# Designing a Minibinder Against Bacterial Heat Shock Protein 15

The most distinctive residue of this site is an aspartate in an exposed loop: a negative charge with a glycine beside it, on the edge of an otherwise mixed surface. The target is heat shock protein 15 from bacteria, a small RNA-binding protein, and the binder is a 90-residue helical minibinder. Structures and binding outcomes alike were estimated by computation, and none has been measured.

Target sequence: MAQQHNNSEEKVRLDKWLWAARFFKTRSLATDAITGGKVHLDGQRIKPSKAAQIGQILTIRTGFTERTVVITALAAKRGSATIAQQLYQETPESIEQREQQSKQRQVANLSMSRERGTGRPTKKDRRKLQDWKKGD

Starting binder sequence: NRRLRMLKREMKRLLRLARRDPALLEPSYRRLYRIHRELTRFSGEEARRSMRFLRRIVAKFIALLKALARAAANGGSEEYEAAAAVEDDE

The two are predicted to dock like this:
């Protein structure tokens, strides 16, 4: 009962962590997303006050996009986008699912990507292997 | 629950494999996400304990991934070997 959870010394709440990691522009939006069921920890709804811990796996829904990420570092302050990207890593399955969904939307648009369709393919193909090679 | 105990053994095995051979780190890490997905289908206290155990294993894998990346940047392997030897602390 009086476990570390109640006496936690590093109290980075998940709503604050989500804001620091730049999933939401404001902490209030992160809190609203959690209470609205847009964020699950290990497949279950959570409270905004739940403590963030390295190794937690979150499913985060923003608009029509859903991402599954693992917390790789904690932060209580919102830094640059580069720093924010170092706080988590999207799972390979999540990346693959988003790529499949993007392809399905292209096909459904019937424009065939080669005919000046939406989604001009830039050289920046997803798959950020460099991020895990650098340890962050 | 027999399935949950089997999954815990698998998580331990994956960590041992990754510690022995960095080439197995990424395949083992991917398998942990399959285990995670399966664990989300269970409920109850034993399932919650299993999920907490998985979180600790994933945290150890994250440390190994970071050590591997540092080793590659520095052209050596000592950072990975040091990280792999820390398993006993949890």
């Amino acid at each position: 009962m009086a476990q570390q959870h109640n006496n936690s010394e590093e109290k980075v709440r998940l709503d604050k962590w989500l804001w620091a990691a730049r999933f939401f522009k404001t902490r209030s939006l992160a809190t609203d997303a959690i209470t609205g069921g847009k964020v699950h920890l290990d497949g279950q709804r959570i409270k905004p006050s739940k403590a963030a811990q390295i190794g937690q796996i979150l499913t985060i829904r923003t608009g029509f996009t859903e991402r599954t990420v693992v917390i790789t570092a904690l932060a209580a302050k919102r830094g640059s986008a580069t720093i924010a990207q170092q706080l988590y890593q999207e799972t390979p399955e999540s990346i693959e699912q988003r790529e499949q969904q993007s392809k399905q939307r292209q096909v459904a648009n019937l424009s065939m990507s080669r005919e000046r369709g939406t989604g001009r393919p830039t050289k920046k193909d997803r798959r950020k292997l460099q991020d895990w090679k650098k340890g962050d | 629950n027999r399935r949950l105990r089997m999954l815990k053994r698998e998580m331990k095995r994956l960590l041992r494999l990754a510690r022995r051979d960095p080439a197995l780190l990424e395949p083992s890490y991917r398998r942990l996400y399959r285990i995670h997905r399966e664990l989300t289908r269970f409920s109850g206290e034993e399932a919650r304990r299993s999920m907490r155990f998985l979180r600790r294993i994933v945290a150890k894998f994250i440390a190994l991934l970071k050590a591997l990346a540092r080793a590659a940047a520095n052209g050596g392997s000592e950072e990975y070997e040091a990280a792999a030897a820390v398993e006993d602390d949890e």

The aspartate is the target's Asp42, followed by Gly43 and Gln44. Behind this loop lie strand residues Gln53 to Ile57, with Val70 and Ile71 on a neighboring strand and Thr72 just after them. At the far end, Thr91 leads into a helix carrying Pro92, Glu93 and Glu96. The site therefore offers acidic spots at both ends and a greasier, tightly built middle.

The starting binder covered it with two helices. Helix 2 supplied Arg30, Tyr33, His36, Arg37 and Thr40; helix 3 supplied Met51, Arg55, Val58, Ala59, Ile62, Leu65 and Lys66. Each candidate below was built on the template, meaning the best design so far, and replaced it only if it was predicted to bind better.

## R37P with M51K

This candidate changed both binder helices. In the template, Arg37 on helix 2 formed a salt bridge with the target's Glu93, while Met51 on helix 3 lay against Asp42.

Following R37P and M51K, predicted binding to the target was greatly reduced. The model no longer settled on a reliable placement, so no new contacts could be read. Proline tends to disrupt helices, which may explain the loss, but the pair was not separated here. The template stayed as it was.

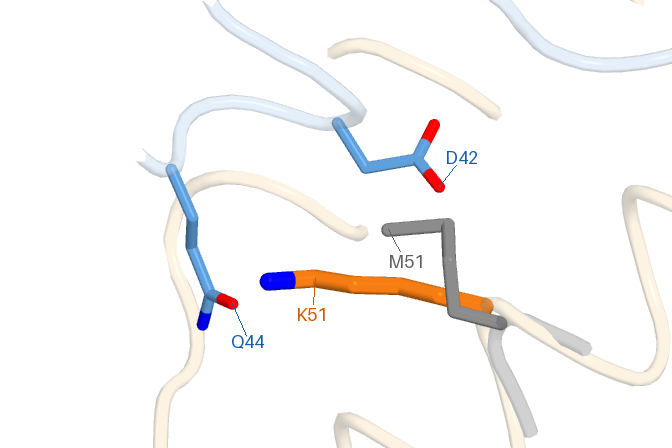
M51K on the binder, old side chain gray and new one orange, with the target's Asp42 and Gln44 in blue. Throughout, dashed lines are the polar contacts of just the one model drawn; the text follows the consensus of the predictions, so the two can differ.

## V58T

Val58 sat in the middle of helix 3, against the target's Gly55. The swap to threonine kept the side chain's size roughly the same but added a polar hydroxyl.

V58T yielded a binder that, compared to the template, was predicted to grip the target far less firmly. Its docked position became unreliable. A likely reason is that the hydroxyl was unwelcome where a purely greasy side chain had been. The template was kept.

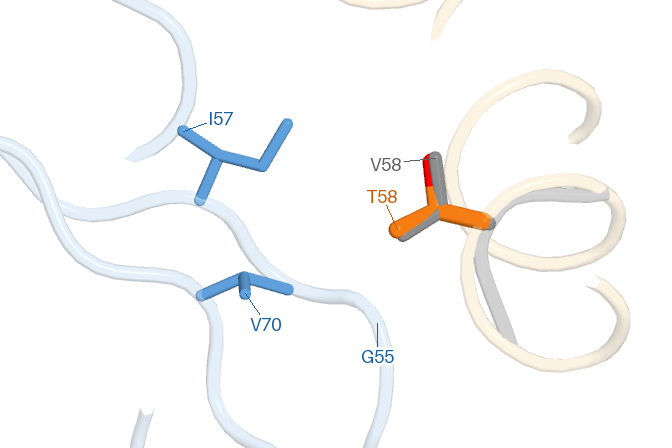
V58T laid onto the earlier design's pose, with the target's Gly55, Ile57 and Val70.

## I62V

One turn further along helix 3, Ile62 rested against the target's Thr72. Valine is also branched and greasy, but one carbon smaller.

Logged I62V. Predicted affinity for the target: much improved. Val62 now touched Ile54 as well as Thr72, and the binder's Tyr33 gained contact with Val70. The smaller side chain may have allowed a closer fit. I62V was carried forward into the template.

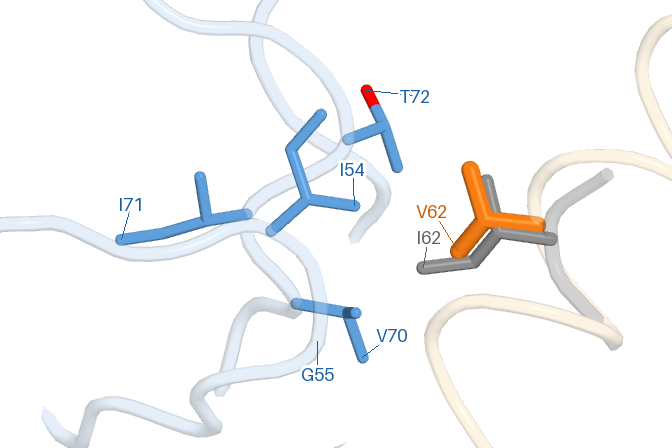
I62V on the binder, with the target's Ile54, Gly55, Val70, Ile71 and Thr72.

## Y29H with K66L

Tyr29 on helix 2 hydrogen-bonded to the target's Gln89. Lys66, near the end of the helix 3 contact surface, hydrogen-bonded to the backbone of Thr72 and also lay against that residue.

For the Y29H and K66L variant, we'd expect binding to be much weaker than the template's. No dependable pose remained. Leucine cannot make a side-chain hydrogen bond, so losing the lysine's link to Thr72 may have contributed, though the histidine swap could also be to blame. The template was unchanged.

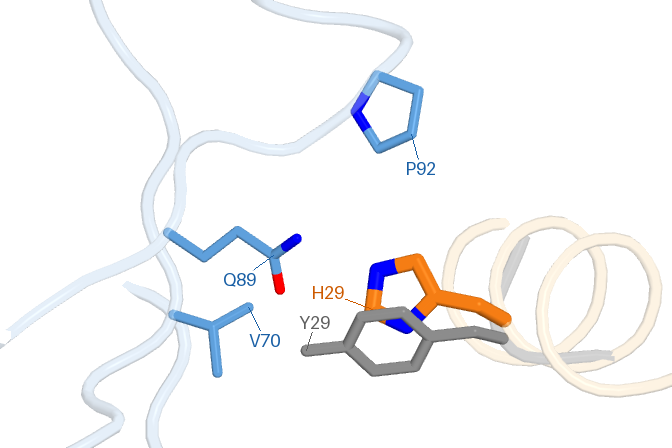
Y29H laid onto the earlier design's pose, with the target's Val70, Gln89 and Pro92.

## R37L with V58E

This candidate returned to two earlier positions. Arg37 still paired with the target's Glu93, and Val58 still sat against Gly55.

Following R37L and V58E, predicted binding to the target was greatly reduced, and the interface could not be placed with confidence. Glutamate put a charge where valine had been, which fits the trouble threonine met at the same position, although the leucine swap was not tested apart. Neither swap was kept.

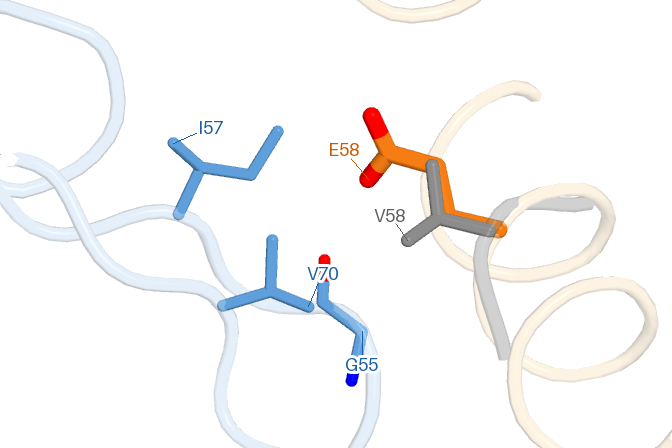
V58E laid onto the earlier design's pose, with the target's Gly55, Ile57 and Val70.

## M51K with E79D

Met51, near the start of helix 3, lay against the target's Asp42. Glu79, out on helix 4, had no steady contact with the target.

M51K with E79D yielded a binder that, compared to the template, was predicted to grip the target more firmly. Lys51 still lay against Asp42, Asp79 remained clear of the target, and the binder's Thr40 gained contact with Gly43. A positive charge beside an aspartate is a plausible source of the gain, but the pair was tested only together. Both swaps joined the template.

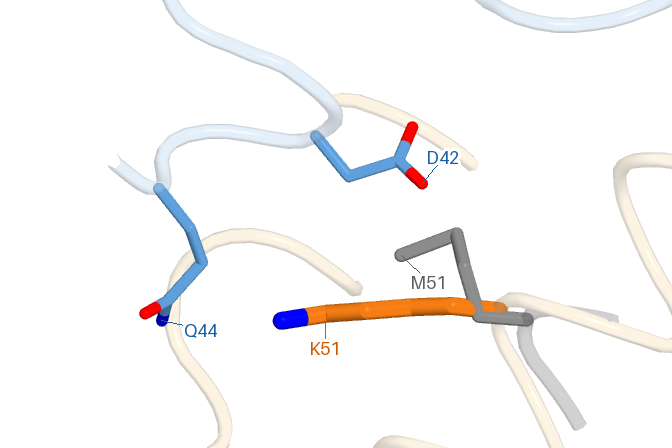
M51K on the binder, with the target's Asp42 and Gln44.

## Y33S with R37K

Tyr33, central on helix 2, spread over the target's Val70, Thr91 and Pro92. Arg37, one turn on, held its salt bridge with Glu93.

Logged Y33S and R37K. Predicted affinity for the target: much worse. The pose was lost. Serine is far too small to replace a tyrosine's contacts, whereas lysine at least kept the positive charge, so suspicion falls more on position 33. The template stood.

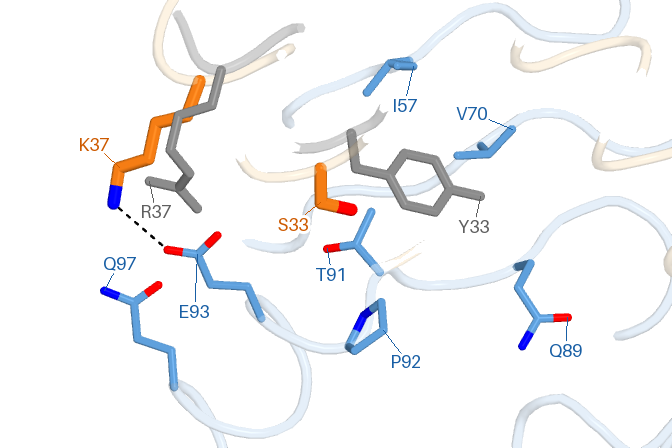
Y33S and R37K on the binder, with the target's Ile57, Val70, Gln89, Thr91, Pro92, Glu93 and Gln97.

## L65I

Leu65 sat toward the end of the helix 3 surface, only grazing the target's Gln89. Isoleucine has the same atoms, branched differently.

For the L65I variant, we'd expect binding to be much weaker than the template's. The model gave no trustworthy placement. So slight a contact does not explain so large a drop, and the cause is best left open. Leu65 was retained.

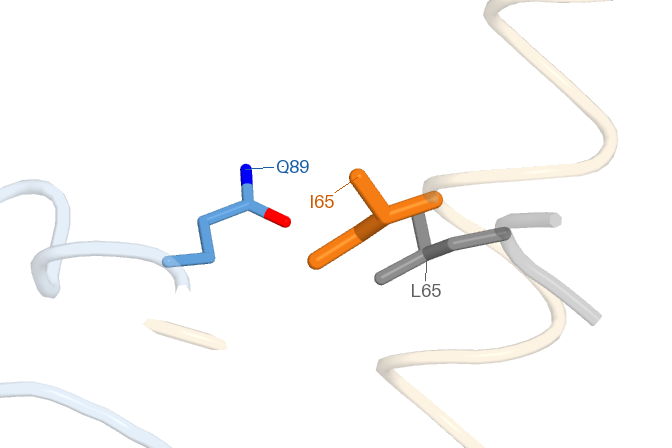
L65I on the binder, with the target's Gln89.

## R41K with L65Q

Arg41 on helix 2 had no steady contact with the target, and Leu65 again only skimmed Gln89. Here one basic residue replaced another, and a polar side chain replaced a greasy one.

Following R41K and L65Q, predicted binding to the target was enhanced. Gln65 still made only light contact with Gln89, Lys41 made none that was steady, and Lys66 no longer lay against Thr72, though it kept its hydrogen bond there. These contacts do not account for the gain, nor show which swap mattered. Both were carried forward.

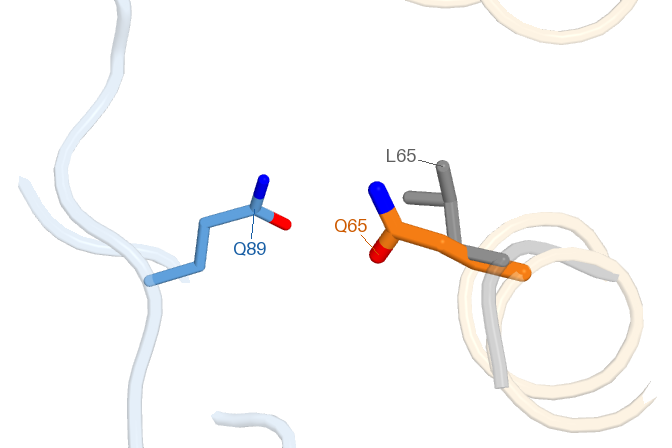
L65Q on the binder, with the target's Gln89.

## Y33F with H36L

Tyr33 covered Val70, Thr91 and Pro92 on the target. His36, also on helix 2, hydrogen-bonded to Asp42 and touched Ile57.

Y33F with H36L yielded a binder that, compared to the template, was predicted to grip the target far less firmly, with no reliable pose. Leucine cannot hydrogen-bond to Asp42 through its side chain, a likely part of the cost, but removing the tyrosine's hydroxyl may have mattered too. The template did not change.

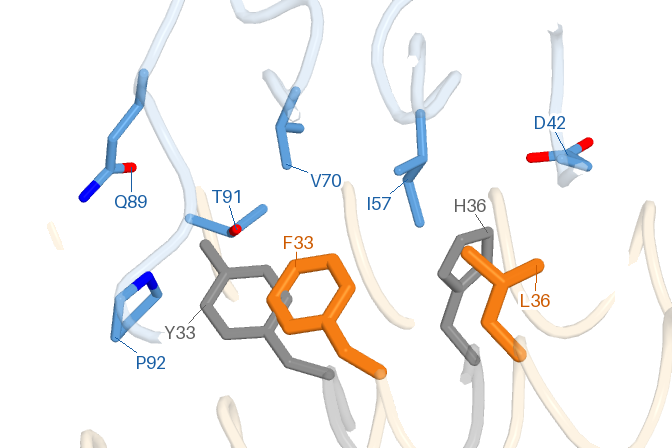
Y33F and H36L on the binder, with the target's Asp42, Ile57, Val70, Gln89, Thr91 and Pro92.

## R30M with Y33W

Arg30, early in the helix 2 surface, lay along the target's Pro92, close to where Tyr33 made its own contacts.

Logged R30M and Y33W. Predicted affinity for the target: worsened. Met30 kept Pro92, and Trp33 kept all the tyrosine's contacts while adding Ile57. The binder shifted, however, and His36 lost Asp42 altogether, as did Thr40. The larger tryptophan may have forced that shift, although the methionine cannot be excluded. The template remained.

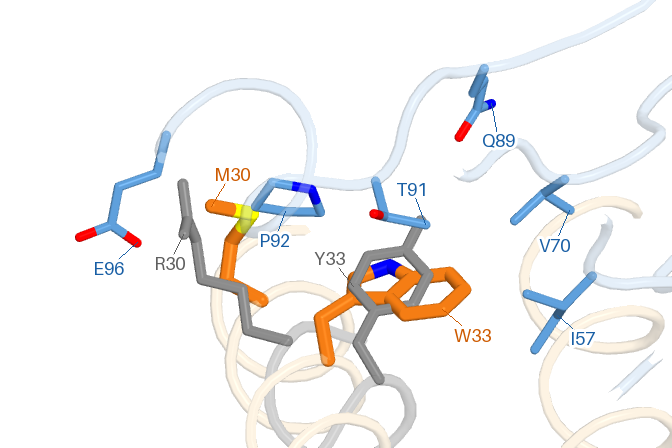
R30M and Y33W on the binder, with the target's Ile57, Val70, Gln89, Thr91, Pro92 and Glu96.

## R37H

Arg37 was now changed alone, with its salt bridge to the target's Glu93 at stake.

For the R37H variant, we'd expect binding to be about on par with the template's. His37 made no steady contact with the target, so the salt bridge appears to have added little to the predicted strength. With no gain to record, the template kept arginine.

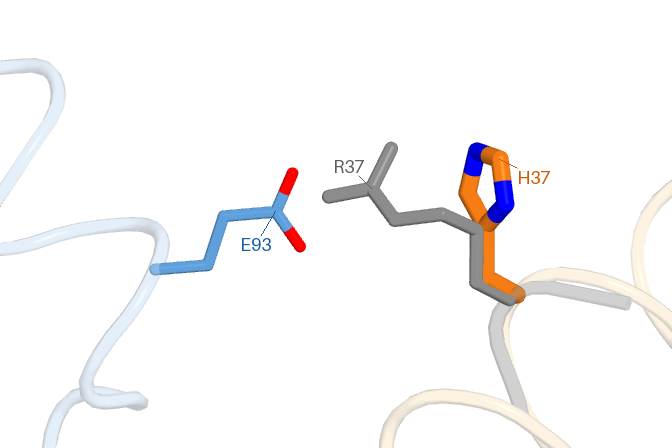
R37H on the binder, with the target's Glu93.

## K51E

Lys51, brought in earlier, lay against the target's Asp42. Glutamate reversed its charge.

Following K51E, predicted binding to the target was greatly reduced, and the pose became untrustworthy. Two negative charges close together repel, which is the probable reason. Lys51 stayed.

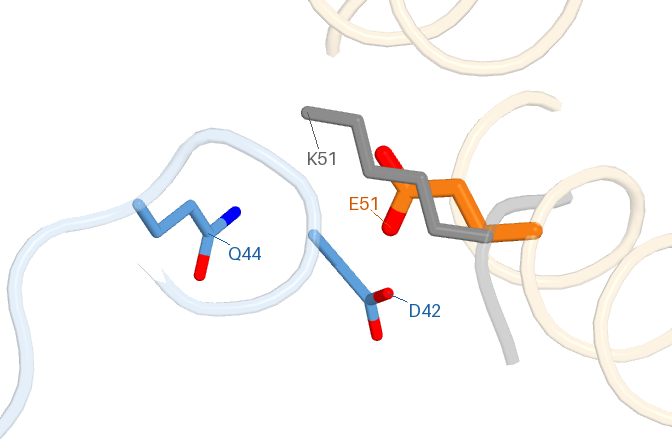
K51E on the binder, with the target's Asp42 and Gln44.

## T40I with R55P

Thr40, at the end of the helix 2 surface, touched the target's Asp42 and Gly43. Arg55 on helix 3 formed a salt bridge with Asp42 and lay over Gly55 and Gln56.

T40I with R55P yielded a binder that, compared to the template, was predicted to grip the target less firmly. Ile40 kept both neighbors, but Pro55 made only faint contact with Asp42, Ile54, Gly55 and Gln56. Loss of the arginine's charge is the likelier cause, though the swaps came together. Neither was adopted.

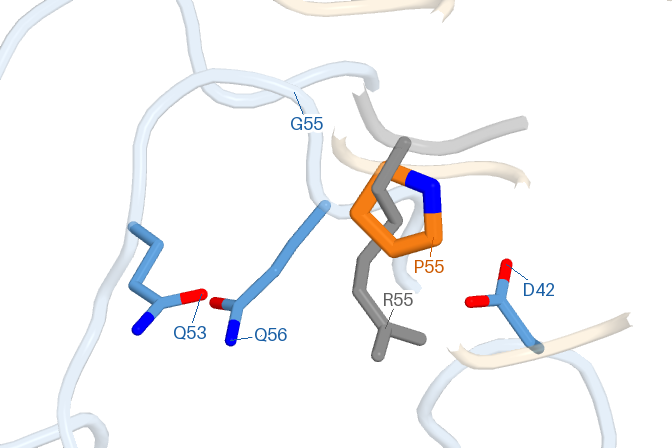
R55P on the binder, with the target's Asp42, Gln53, Gly55 and Gln56.

## R30I with H36M

Arg30 lay along the target's Pro92, while His36 hydrogen-bonded to Asp42 and touched Ile57.

Logged R30I and H36M. Predicted affinity for the target: much worse. No firm placement survived. Methionine is a poor substitute for a histidine hydrogen-bonded to an aspartate, but the isoleucine may share the blame. The template held.

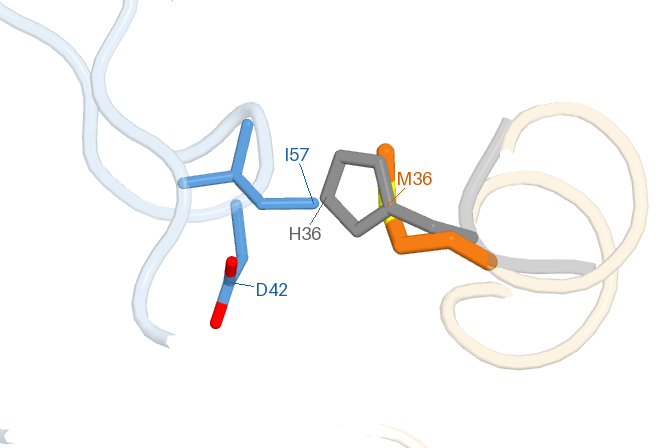
H36M on the binder, with the target's Asp42 and Ile57.

## H36A with Q65M

His36 was changed again, to a much smaller side chain, alongside Gln65, which lightly touched the target's Gln89.

For the H36A and Q65M variant, we'd expect binding to be much weaker than the template's. The pose was not dependable. Alanine has neither the size nor the polarity to replace histidine, a likely factor, yet methionine's share is unknown. Both original residues stayed.

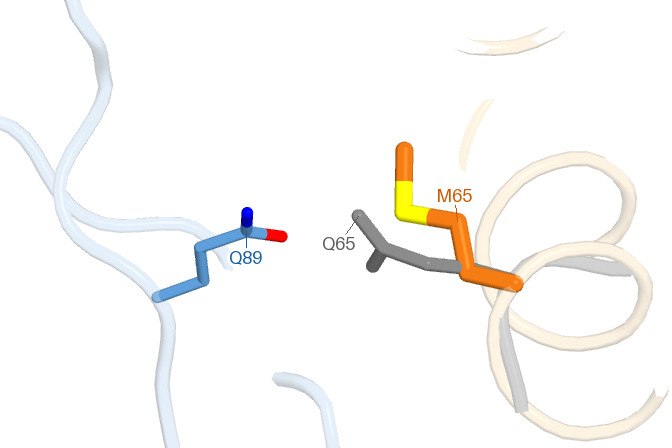
Q65M laid onto the earlier design's pose, with the target's Gln89.

## R55F

Arg55 was now changed by itself, from a charged side chain to an aromatic one, at the salt bridge with the target's Asp42.

Following R55F, predicted binding to the target was greatly reduced, and the docked arrangement was no longer reliable. Phenylalanine has bulk but no charge to pair with the aspartate, which probably explains the loss. Arg55 was kept.

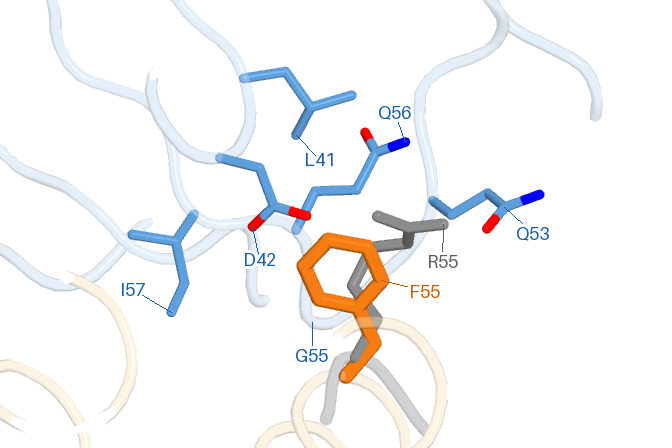
R55F on the binder, with the target's Leu41, Asp42, Gln53, Gly55, Gln56 and Ile57.

## Q65Y

Gln65 still made its light contact with the target's Gln89. Tyrosine was considerably larger and aromatic.

Q65Y yielded a binder that, compared to the template, was predicted to grip the target far less firmly, without a believable pose. Tyrosine's bulk may have been too much here, although the faint original contact offers little evidence. Gln65 remained.

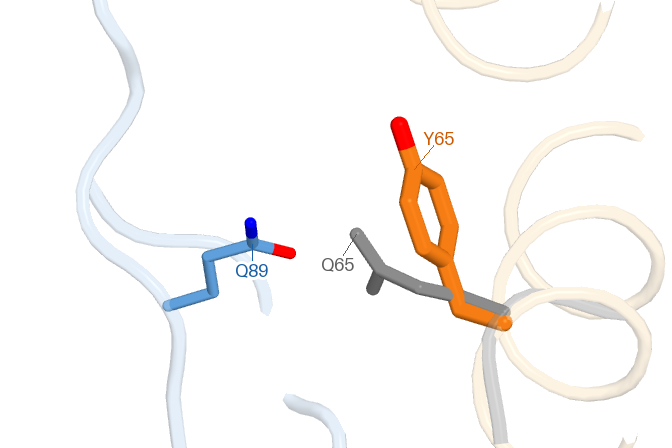
Q65Y laid onto the earlier design's pose, with the target's Gln89.

## The final design

The overall best was the candidate that brought in R41K and L65Q, on top of I62V, M51K and E79D. It was predicted to bind far better than the starting design.

Final binder sequence: NRRLRMLKREMKRLLRLARRDPALLEPSYRRLYRIHRELTKFSGEEARRSKRFLRRIVAKFVALQKALARAAANGGSEDYEAAAAVEDDE

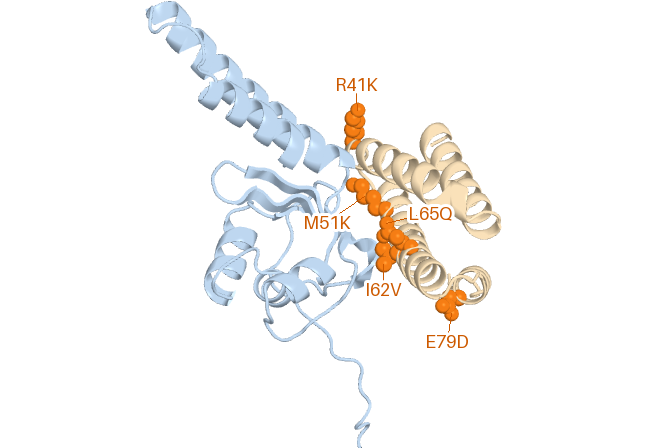
The whole final complex, target pale blue and binder pale orange, with the side chains that differ from the start as orange spheres.

## What this target wants from a binder

The predictions favored positive charge and hydrogen bonding around the target's Asp42. Arg55 was the clearest case, since phenylalanine alone was costly there. Lys51 suited the same aspartate, and glutamate did not. His36 looked valuable too, but its replacements were always tested alongside another swap.

In the middle, the predictions favored small, greasy side chains: valine at 58, where threonine alone failed, and valine at 62, where it surpassed isoleucine. Tyr33 seemed best left as an aromatic of its own size and polarity, since serine, phenylalanine and tryptophan all accompanied losses, though never alone. Lys66, with its hydrogen bond to the backbone of Thr72, was worth keeping on similarly shared evidence.

Not every visible contact mattered equally. Arg37 could give up its salt bridge with Glu93 at little predicted cost, while position 65 was sensitive despite hardly meeting the target; the predictions favored glutamine there, for reasons the contacts do not reveal. What to avoid, then, is negative charge facing Asp42, polar or charged groups at position 58, and the assumption that more contact always means a better predicted binder.